# Sequence edits in a nanobody that covers the helical face of an actinomycete carrier domain

The binder covers a mostly helical face of the target, where a greasy strip of valine, leucine and methionine is bordered by acidic side chains, with a short loop at one edge. The target is a carrier domain-containing protein from Actinomycetes; the sequence shown may be one domain of it. Carrier domains hold biosynthetic intermediates on a flexible arm attached to a conserved serine. The binder is a nanobody. Every structure and outcome below was computed; none was measured in an assay.

Target sequence: MTSTQSTHSEVFTVVREVVSDILPEVTDIPGHKHLKDLGADSVDRVEIILALMDHFGVQAPMSDFSAVPDVDRLVAFLAERSTR

Starting nanobody: EVQLVESGGGLVQTGGSLRLSCTASGSISSFLFIGWYRQVPGTQYELVAGIYGETDRYYEDSVKGRFTISRDNAKNTLYLQMNSLKPEDTGMYYCAGYLRGRTRLSWGQGTQVTVSS

Folding the sequences together gives this model.
């Protein structure tokens, strides 16, 4: 299915948009960095995660996100669980 | 705009209990997420406990087994039952919620919890 590659790329695009909206000073979002390493405090991280869960209709426990080590893994996590 | 108002804070000895309440001016079920943050002034906010959707509850590791979050939709109220309190639990406790289609949390004014040794 060609949609699997598109879905991952589409998810990354939304992640970049949400991160840029909440952290407007961040101009580059390297996939290997954790959100905290981009300057996101605990409030920012919760806001980013909630906006993404809302956008993709994700029904995972919030505690599952605590083990996600970087943006690349966040994108994969969302793509796997997206209902949209 | 939905307003959130906290109450129930106070001074309590180590090992004591408190119950915090957060009343919403509109329907509390409108929040996709609602929970409790705490802060000691000069430090970052810490998410203590939260409810996502209807049944998914989150607890910070340091409060698991001691704190219980609950929601009464009929009363438009979120609760935090805090048992076995420690001096480390001292801080300003804020009710905060996420409404669908927004990007920022809606915050209450906070209620002070002070745990003496």
């Amino acid at each position: 299915m060609t949609s699997t590659q598109s879905t991952h790329s589409e998810v990354f695009t939304v992640v970049r948009e949400v991160v840029s909206d909440i952290l407007p000073e961040v101009t580059d979002i390297p996939g290997h960095k954790h959100l905290k390493d981009l300057g996101a405090d605990s409030v920012d991280r919760v806001e980013i995660i909630l906006a993404l869960m809302d956008h993709f209709g994700v029904q995972a426990p919030m505690s599952d996100f605590s083990a996600v080590p970087d943006v690349d893994r966040l994108v994969a996590f969302l793509a796997e669980r997206s209902t949209r | 705009e939905v307003q959130l108002v906290e109450s129930g804070g106070g001074l309590v000895q180590t090992g004591g209990s408190l119950r915090l309440s957060c009343t919403a001016s509109g329907s509390i079920s409108s929040f996709l997420f609602i929970g409790w943050y705490r802060q000691v002034p000069g430090t970052q906010y810490e998410l203590v406990a939260g409810i996502y959707g209807e049944t998914d509850r989150y607890y910070e590791d340091s409060v698991k087994g001691r704190f219980t979050i609950s929601r009464d939709n009929a009363k438009n109220t979120l609760y935090l039952q805090m048992n076995s309190l420690k001096p480390e639990d001292t801080g300003m406790y804020y009710c905060a919620g996420y409404l669908r289609g927004r990007t920022r949390l809606s915050w209450g004014q906070g209620t002070q919890v002070t745990v003496s040794s």

Residues are numbered sequentially along each chain. In the starting model, the nanobody's F33 and Y52 met the target's L50 and M62, while its framework residues Y37, Y45 and W107 covered the target's V43. CDR3 supplied most of the polar contacts: Y98, R100 and the backbone of G101 engaged the target's D54, and R104 and L105 engaged its E47. This design was the first reference.

## L32I in CDR1

L32 lay against the target's D54. The edit swapped leucine for isoleucine, equally nonpolar but branched closer to the backbone.

In silico, L32I should lower affinity for the target, so the reference was unchanged. I32 had no steady target contact, and neighboring F33 lost its contact with M62. As polarity barely changed, side-chain shape probably mattered here.

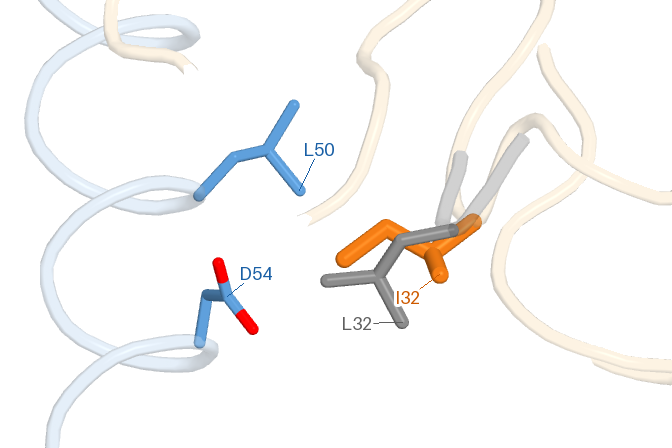
Close-up of L32I, with the old side chain gray, the new one orange and the target's L50 and D54 blue. Dashes in these pictures mark polar contacts in a single prediction; a bond that most other predictions lack is treated as absent in the text.

## R100H + L105Y in CDR3

R100 formed a salt bridge with the target's D54 and sat near its like-charged R84. L105 packed against E47 and hydrogen-bonded to it through its own backbone. This variant changed both.

If the binder undergoes R100H + L105Y, its complex with the target is predicted to form far less readily. The edits were dropped. The model gave no reliable placement, so new contacts cannot be read. Histidine, largely neutral at physiological pH, would be a weaker partner for D54, and tyrosine is bulkier than leucine; the pair does not show which change did the harm.

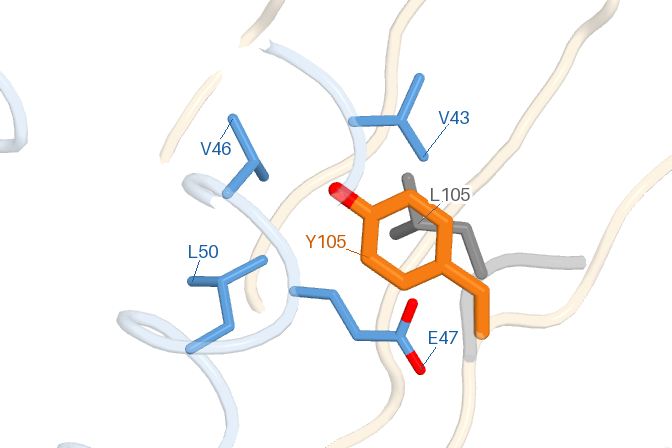
Close-up of L105Y, with the target's V43, V46, E47 and L50.

## Y52W + L105I in CDR2 and CDR3

Y52 packed against the target's L50, M53 and M62, and its side chain hydrogen-bonded to the backbone of V58. L105 again contributed its contacts with E47.

The variant's predicted binding underperformed the reference, which stayed in place. W52 kept only M62, whereas I105 retained both contacts with E47 and added V46. Elsewhere, Y98 left D54 and hydrogen-bonded to the backbone of A51. That lost link to D54 may have contributed, but the two edits cannot be separated.

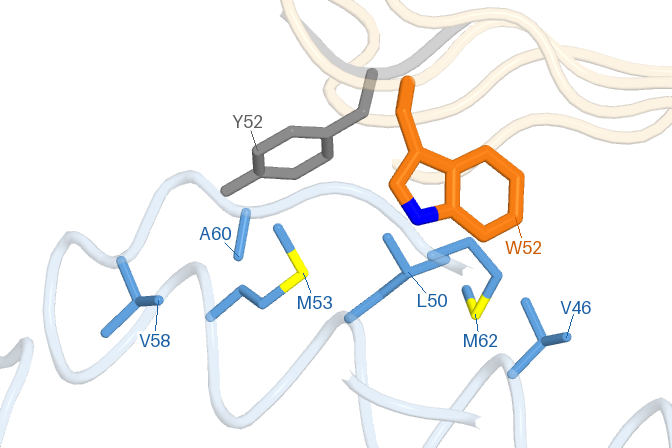
Close-up of Y52W, with the target's V46, L50, M53, V58, A60 and M62.

## Y52D in CDR2

Here the same tyrosine, with its contacts to L50, M53, M62 and the V58 backbone, was replaced by a small acidic residue.

The Y52D variant is likely to bind the target more avidly than the reference, and it became the new reference. D52 touched P61, and its side chain hydrogen-bonded to the backbone of M62, a bond D56 had made before. F33 gained V46, Q44 gained D41, and the backbone of L47 bonded to S42. A compact polar side chain may suit this loop edge better than a large ring.

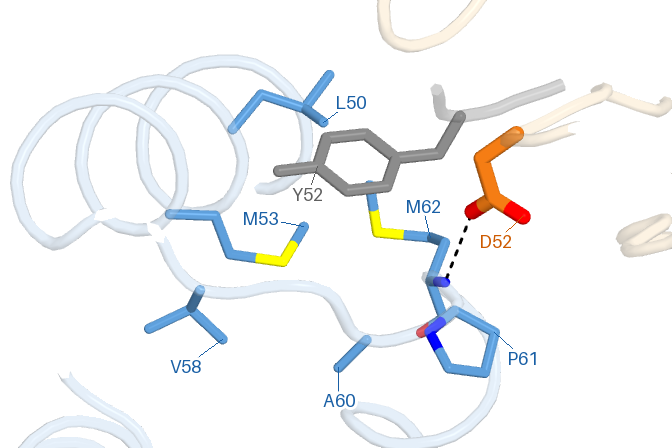
Close-up of Y52D, with the target's L50, M53, V58, A60, P61 and M62.

## E54Q in CDR2

E54 had no steady target contact. Glutamine kept nearly the same size but removed the negative charge.

E54Q on the target was a probable wash, and the edit was not carried forward. Q54 only grazed the target's Q59, while D52 lost its hydrogen bond to the M62 backbone. A position this marginal could plausibly lose its charge at little cost.

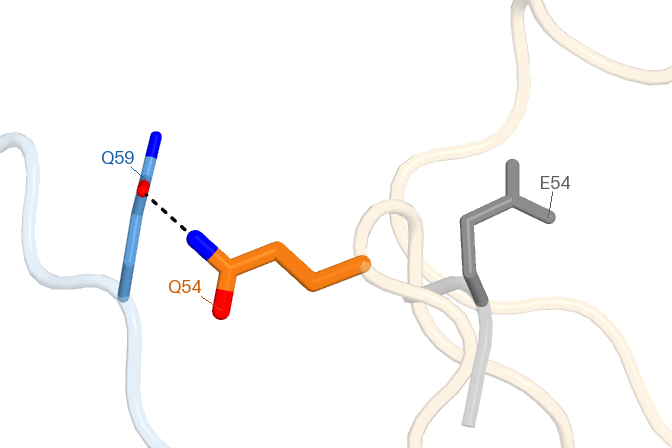
Close-up of E54Q, with the target's Q59.

## Y98R in CDR3

Y98 sat at the center of the interface, packing against the target's L50, A51 and D54 and hydrogen-bonding to D54. Arginine replaced the aromatic ring with a long, charged chain.

Y98R, compared with the reference, is predicted to reduce affinity for the target severely. The reference stood. No trustworthy pose emerged. Arginine could in principle attract D54, but its charge is probably a poor match for nonpolar L50 and A51.

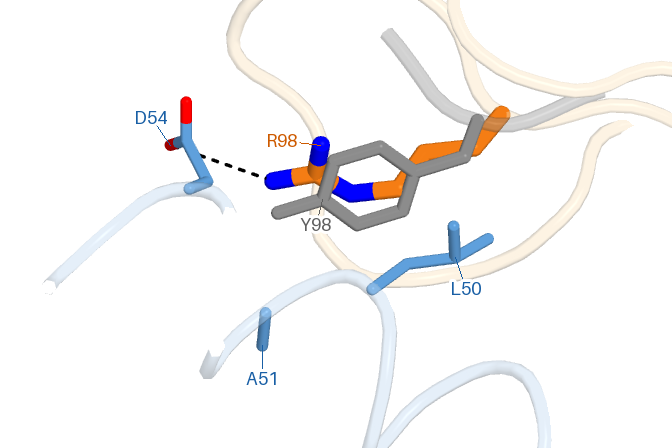
Close-up of Y98R, with the target's L50, A51 and D54.

## Y58R + G101S in CDR2 and CDR3

Y58 packed against the target's S63, and the backbone of G101 hydrogen-bonded to D54.

In silico, Y58R + G101S should lower affinity for the target by a wide margin, so neither edit was kept. S101 preserved the backbone bond, but R58 merely brushed M62. Y98 lost its hydrogen bond to D54, and the framework contacts around D41 and S42 rearranged. Replacing an aromatic ring with a charged chain at 58 may have hurt, though the serine cannot be excluded.

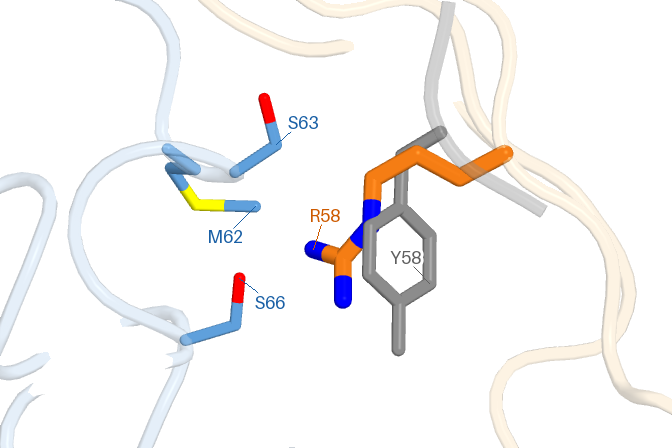
Close-up of Y58R, with the target's M62, S63 and S66.

## G53R + G101Y in CDR2 and CDR3

G53 had no steady target contact, and G101 offered its backbone bond to D54. Both glycines received large side chains.

If the binder undergoes G53R + G101Y, its complex with the target is predicted to form more readily. Both edits were carried forward, joining Y52D in the reference. Y101 kept the backbone bond, and R53 made no steady contact. Meanwhile F33 lost V46, and D52 lost its bond to the M62 backbone. The contacts do not explain the gain, nor do they show which edit supplied it.

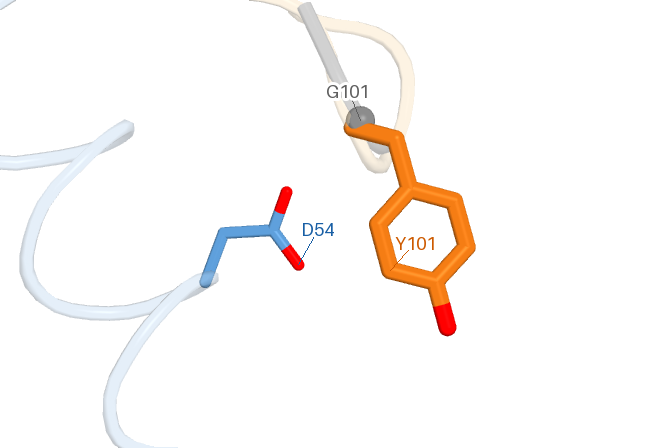
Close-up of G101Y, with the target's D54.

## D52P in CDR2

In the updated reference, D52 only skimmed the target's A60 and P61. Proline is nonpolar and uncharged.

The D52P variant's predicted binding fell far short of the reference, which was retained. P52 packed against M62, and R53 hydrogen-bonded to the V58 backbone, but D56 lost P61. The new nonpolar contact evidently did not compensate; losing the acidic, polar side chain is one possible reason.

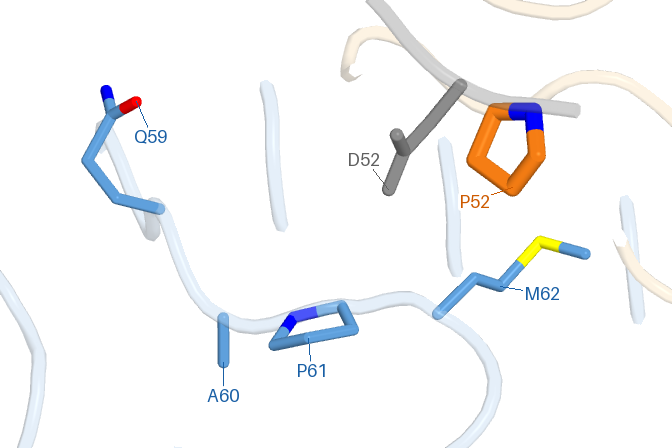
Close-up of D52P, with the target's Q59, A60, P61 and M62.

## R100S in CDR3

R100 held its salt bridge with the target's D54 while lying near R84. Serine is short and neutral.

The R100S variant is likely to bind the target far less avidly than the reference, and it was set aside. Its pose could not be modelled with confidence. Serine cannot replace the salt bridge to D54, which probably explains much of the loss.

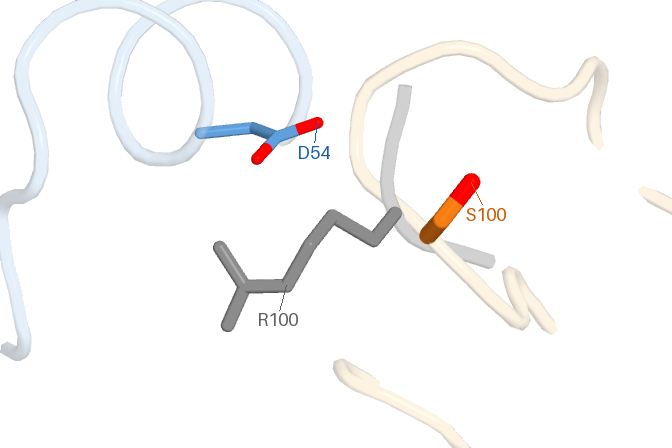
Close-up of R100S, laid onto the earlier design's pose, with the target's D54.

## R104F in CDR3

R104 packed against the target's I22 and E47 and formed a salt bridge with E47. Phenylalanine offered a nonpolar ring instead.

R104F on the target was a probable impairment, and a large one; the arginine stayed. The predicted placement was again unreliable. An uncharged ring might still have met I22, but it could not pair with acidic E47.

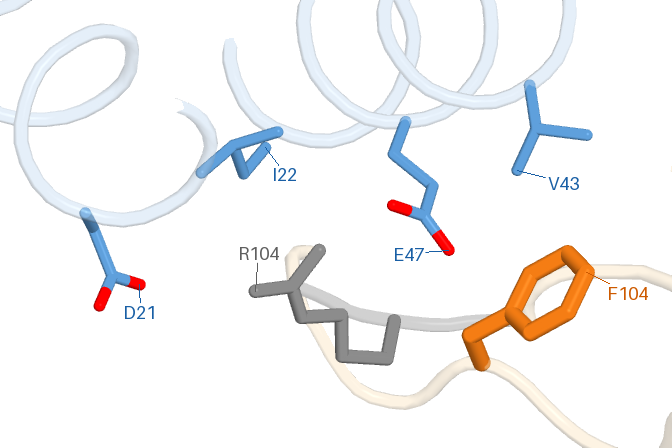
Close-up of R104F, laid onto the earlier design's pose, with the target's D21, I22, V43 and E47.

## D52Y + Y98D in CDR2 and CDR3

D52 grazed A60 and P61; Y98 packed against L50, A51 and D54 and hydrogen-bonded to D54. This variant restored tyrosine at 52 and placed an acid at 98.

D52Y + Y98D, compared with the reference, is predicted to reduce affinity for the target drastically. Neither edit was adopted. The pose shifted: Y52 recovered L50, M53 and M62, but D98 kept only L50, and both L32 and the Y101 backbone lost D54. An acid near acidic D54 is a likely cause, though the pairing leaves the share of D52Y open.

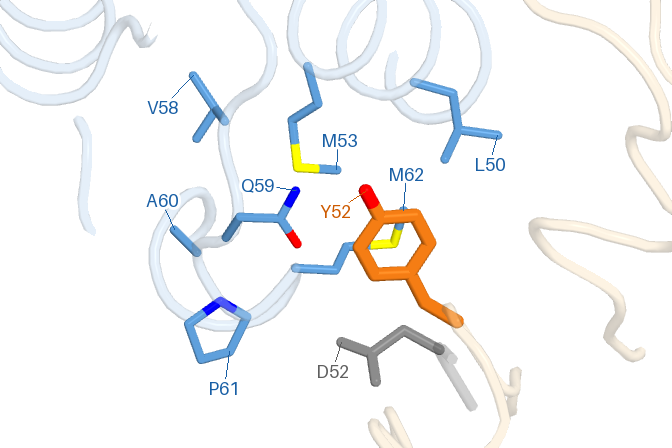
Close-up of D52Y, with the target's L50, M53, V58, Q59, A60, P61 and M62.

## E54N in CDR2

E54 now lightly touched the target's Q59. Asparagine is shorter and neutral.

In silico, E54N should raise affinity for the target, and it entered the reference alongside Y52D, G53R and G101Y. N54 touched Q59 just as lightly, and no other contact changed, so the contacts leave the gain unexplained. Loss of charge alone is a doubtful answer, since E54Q had also removed it without a clear benefit in an earlier reference.

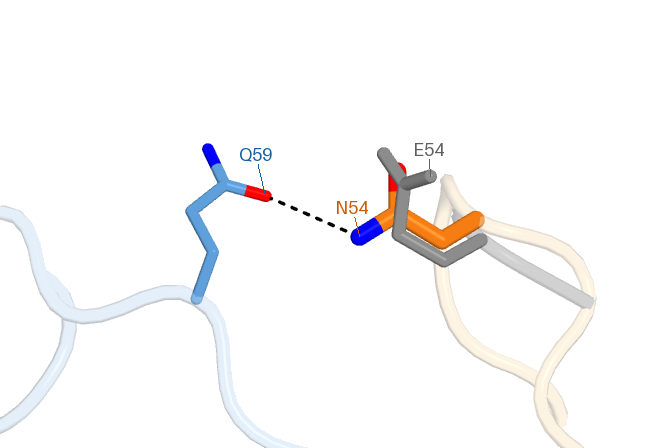
Close-up of E54N, with the target's Q59.

## R100S in CDR3, repeated

In this reference R100 no longer showed a salt bridge with D54; only its proximity to like-charged R84 remained. The same serine edit was tried again.

If the binder undergoes R100S, its complex with the target is predicted to form far less readily. R100 was retained. S100 made no steady contact and the pose shifted: L32 lost D54, F33 lost L50, and Y98 exchanged A51 for V46. The direct contacts alone would not forecast this loss; longer-range attraction between R100 and D54 is one possibility.

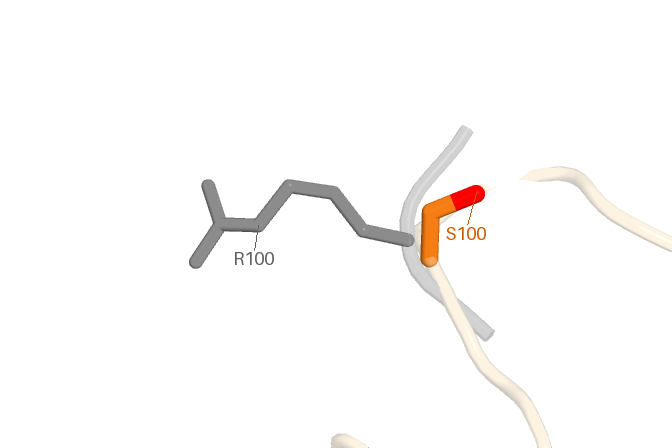
Close-up of R100S, with the old binder laid onto the new pose and no target residue close enough to be drawn.

## Y58N + R104L in CDR2 and CDR3

Y58 packed against the target's M62 and S63, while R104 held I22 and the salt bridge with E47.

The variant's predicted binding underperformed the reference by a wide margin, and both original residues remained. No dependable pose was available. Asparagine lacks tyrosine's ring and leucine lacks arginine's charge, so either change could have contributed.

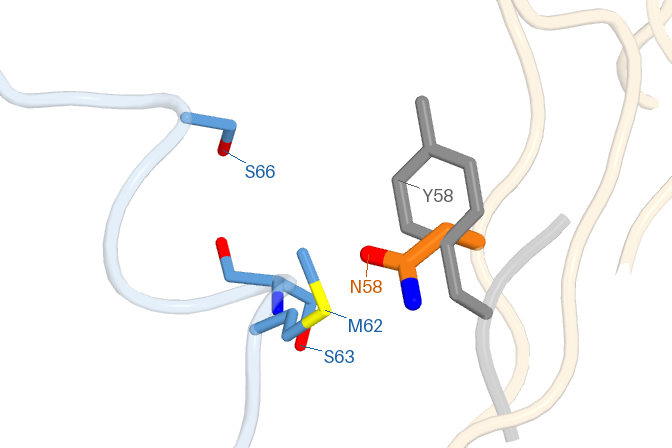
Close-up of Y58N, with the target's M62, S63 and S66.

## R104Q in CDR3

The edit replaced R104, with its contacts to I22 and E47, by a polar but neutral side chain.

The R104Q variant is likely to bind the target less avidly than the reference, so R104 stayed. Q104 still packed against E47 but lost I22 and the salt bridge. The missing positive charge is the simplest explanation.

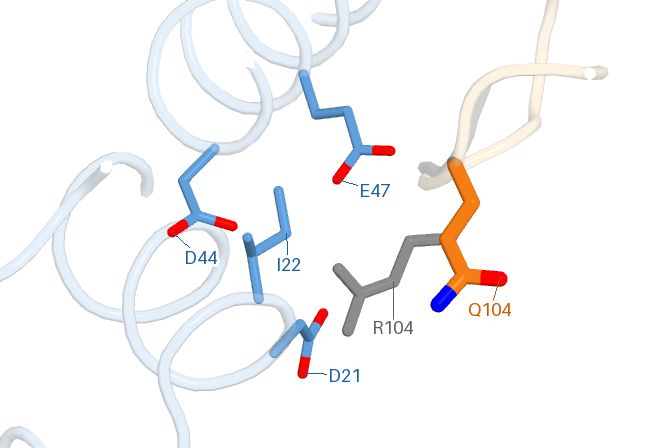
Close-up of R104Q, with the target's D21, I22, D44 and E47.

## The final design

The best design overall carried Y52D, G53R, E54N and G101Y, and is predicted to bind far more strongly than the starting nanobody. Its modelled interface kept F33 on L50 and M62, Y98 on L50, A51 and D54, and R104 paired with E47.

Final nanobody: EVQLVESGGGLVQTGGSLRLSCTASGSISSFLFIGWYRQVPGTQYELVAGIDRNTDRYYEDSVKGRFTISRDNAKNTLYLQMNSLKPEDTGMYYCAGYLRYRTRLSWGQGTQVTVSS

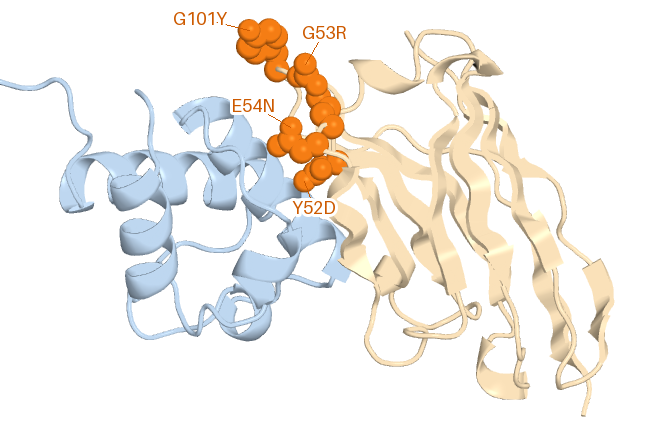
The whole final complex, with the target pale blue, the binder pale orange and the side chains that differ from the start shown as orange spheres.

## What this target wants from a binder

The predictions favor a CDR3 that meets both the greasy strip and its acidic border. Position 98 calls for tyrosine, which covers L50 and A51 while bonding to D54; arginine failed there alone, and aspartate failed as part of a pair. Position 104 calls for a long, positively charged side chain facing E47: phenylalanine and glutamine each cost affinity, and leucine did so in a pair. Arginine is also favored at 100, although its modelled contacts do not fully explain why.

L32 is preferred over isoleucine. Keeping L105 and Y58 is prudent, but their replacements were tested only alongside other edits. Near the loop edge, aspartate at 52 outperformed the original tyrosine, while proline was strongly disfavored. Asparagine at 54 helped, whereas glutamine made little difference in an earlier reference. G53R and G101Y helped together, with their separate shares unknown.

The main things to avoid are removing positive charge opposite E47 and D54, and replacing the aromatic ring at 98. Extra contacts are not a sufficient guide: D52P gained one with M62 and was still predicted to bind far worse.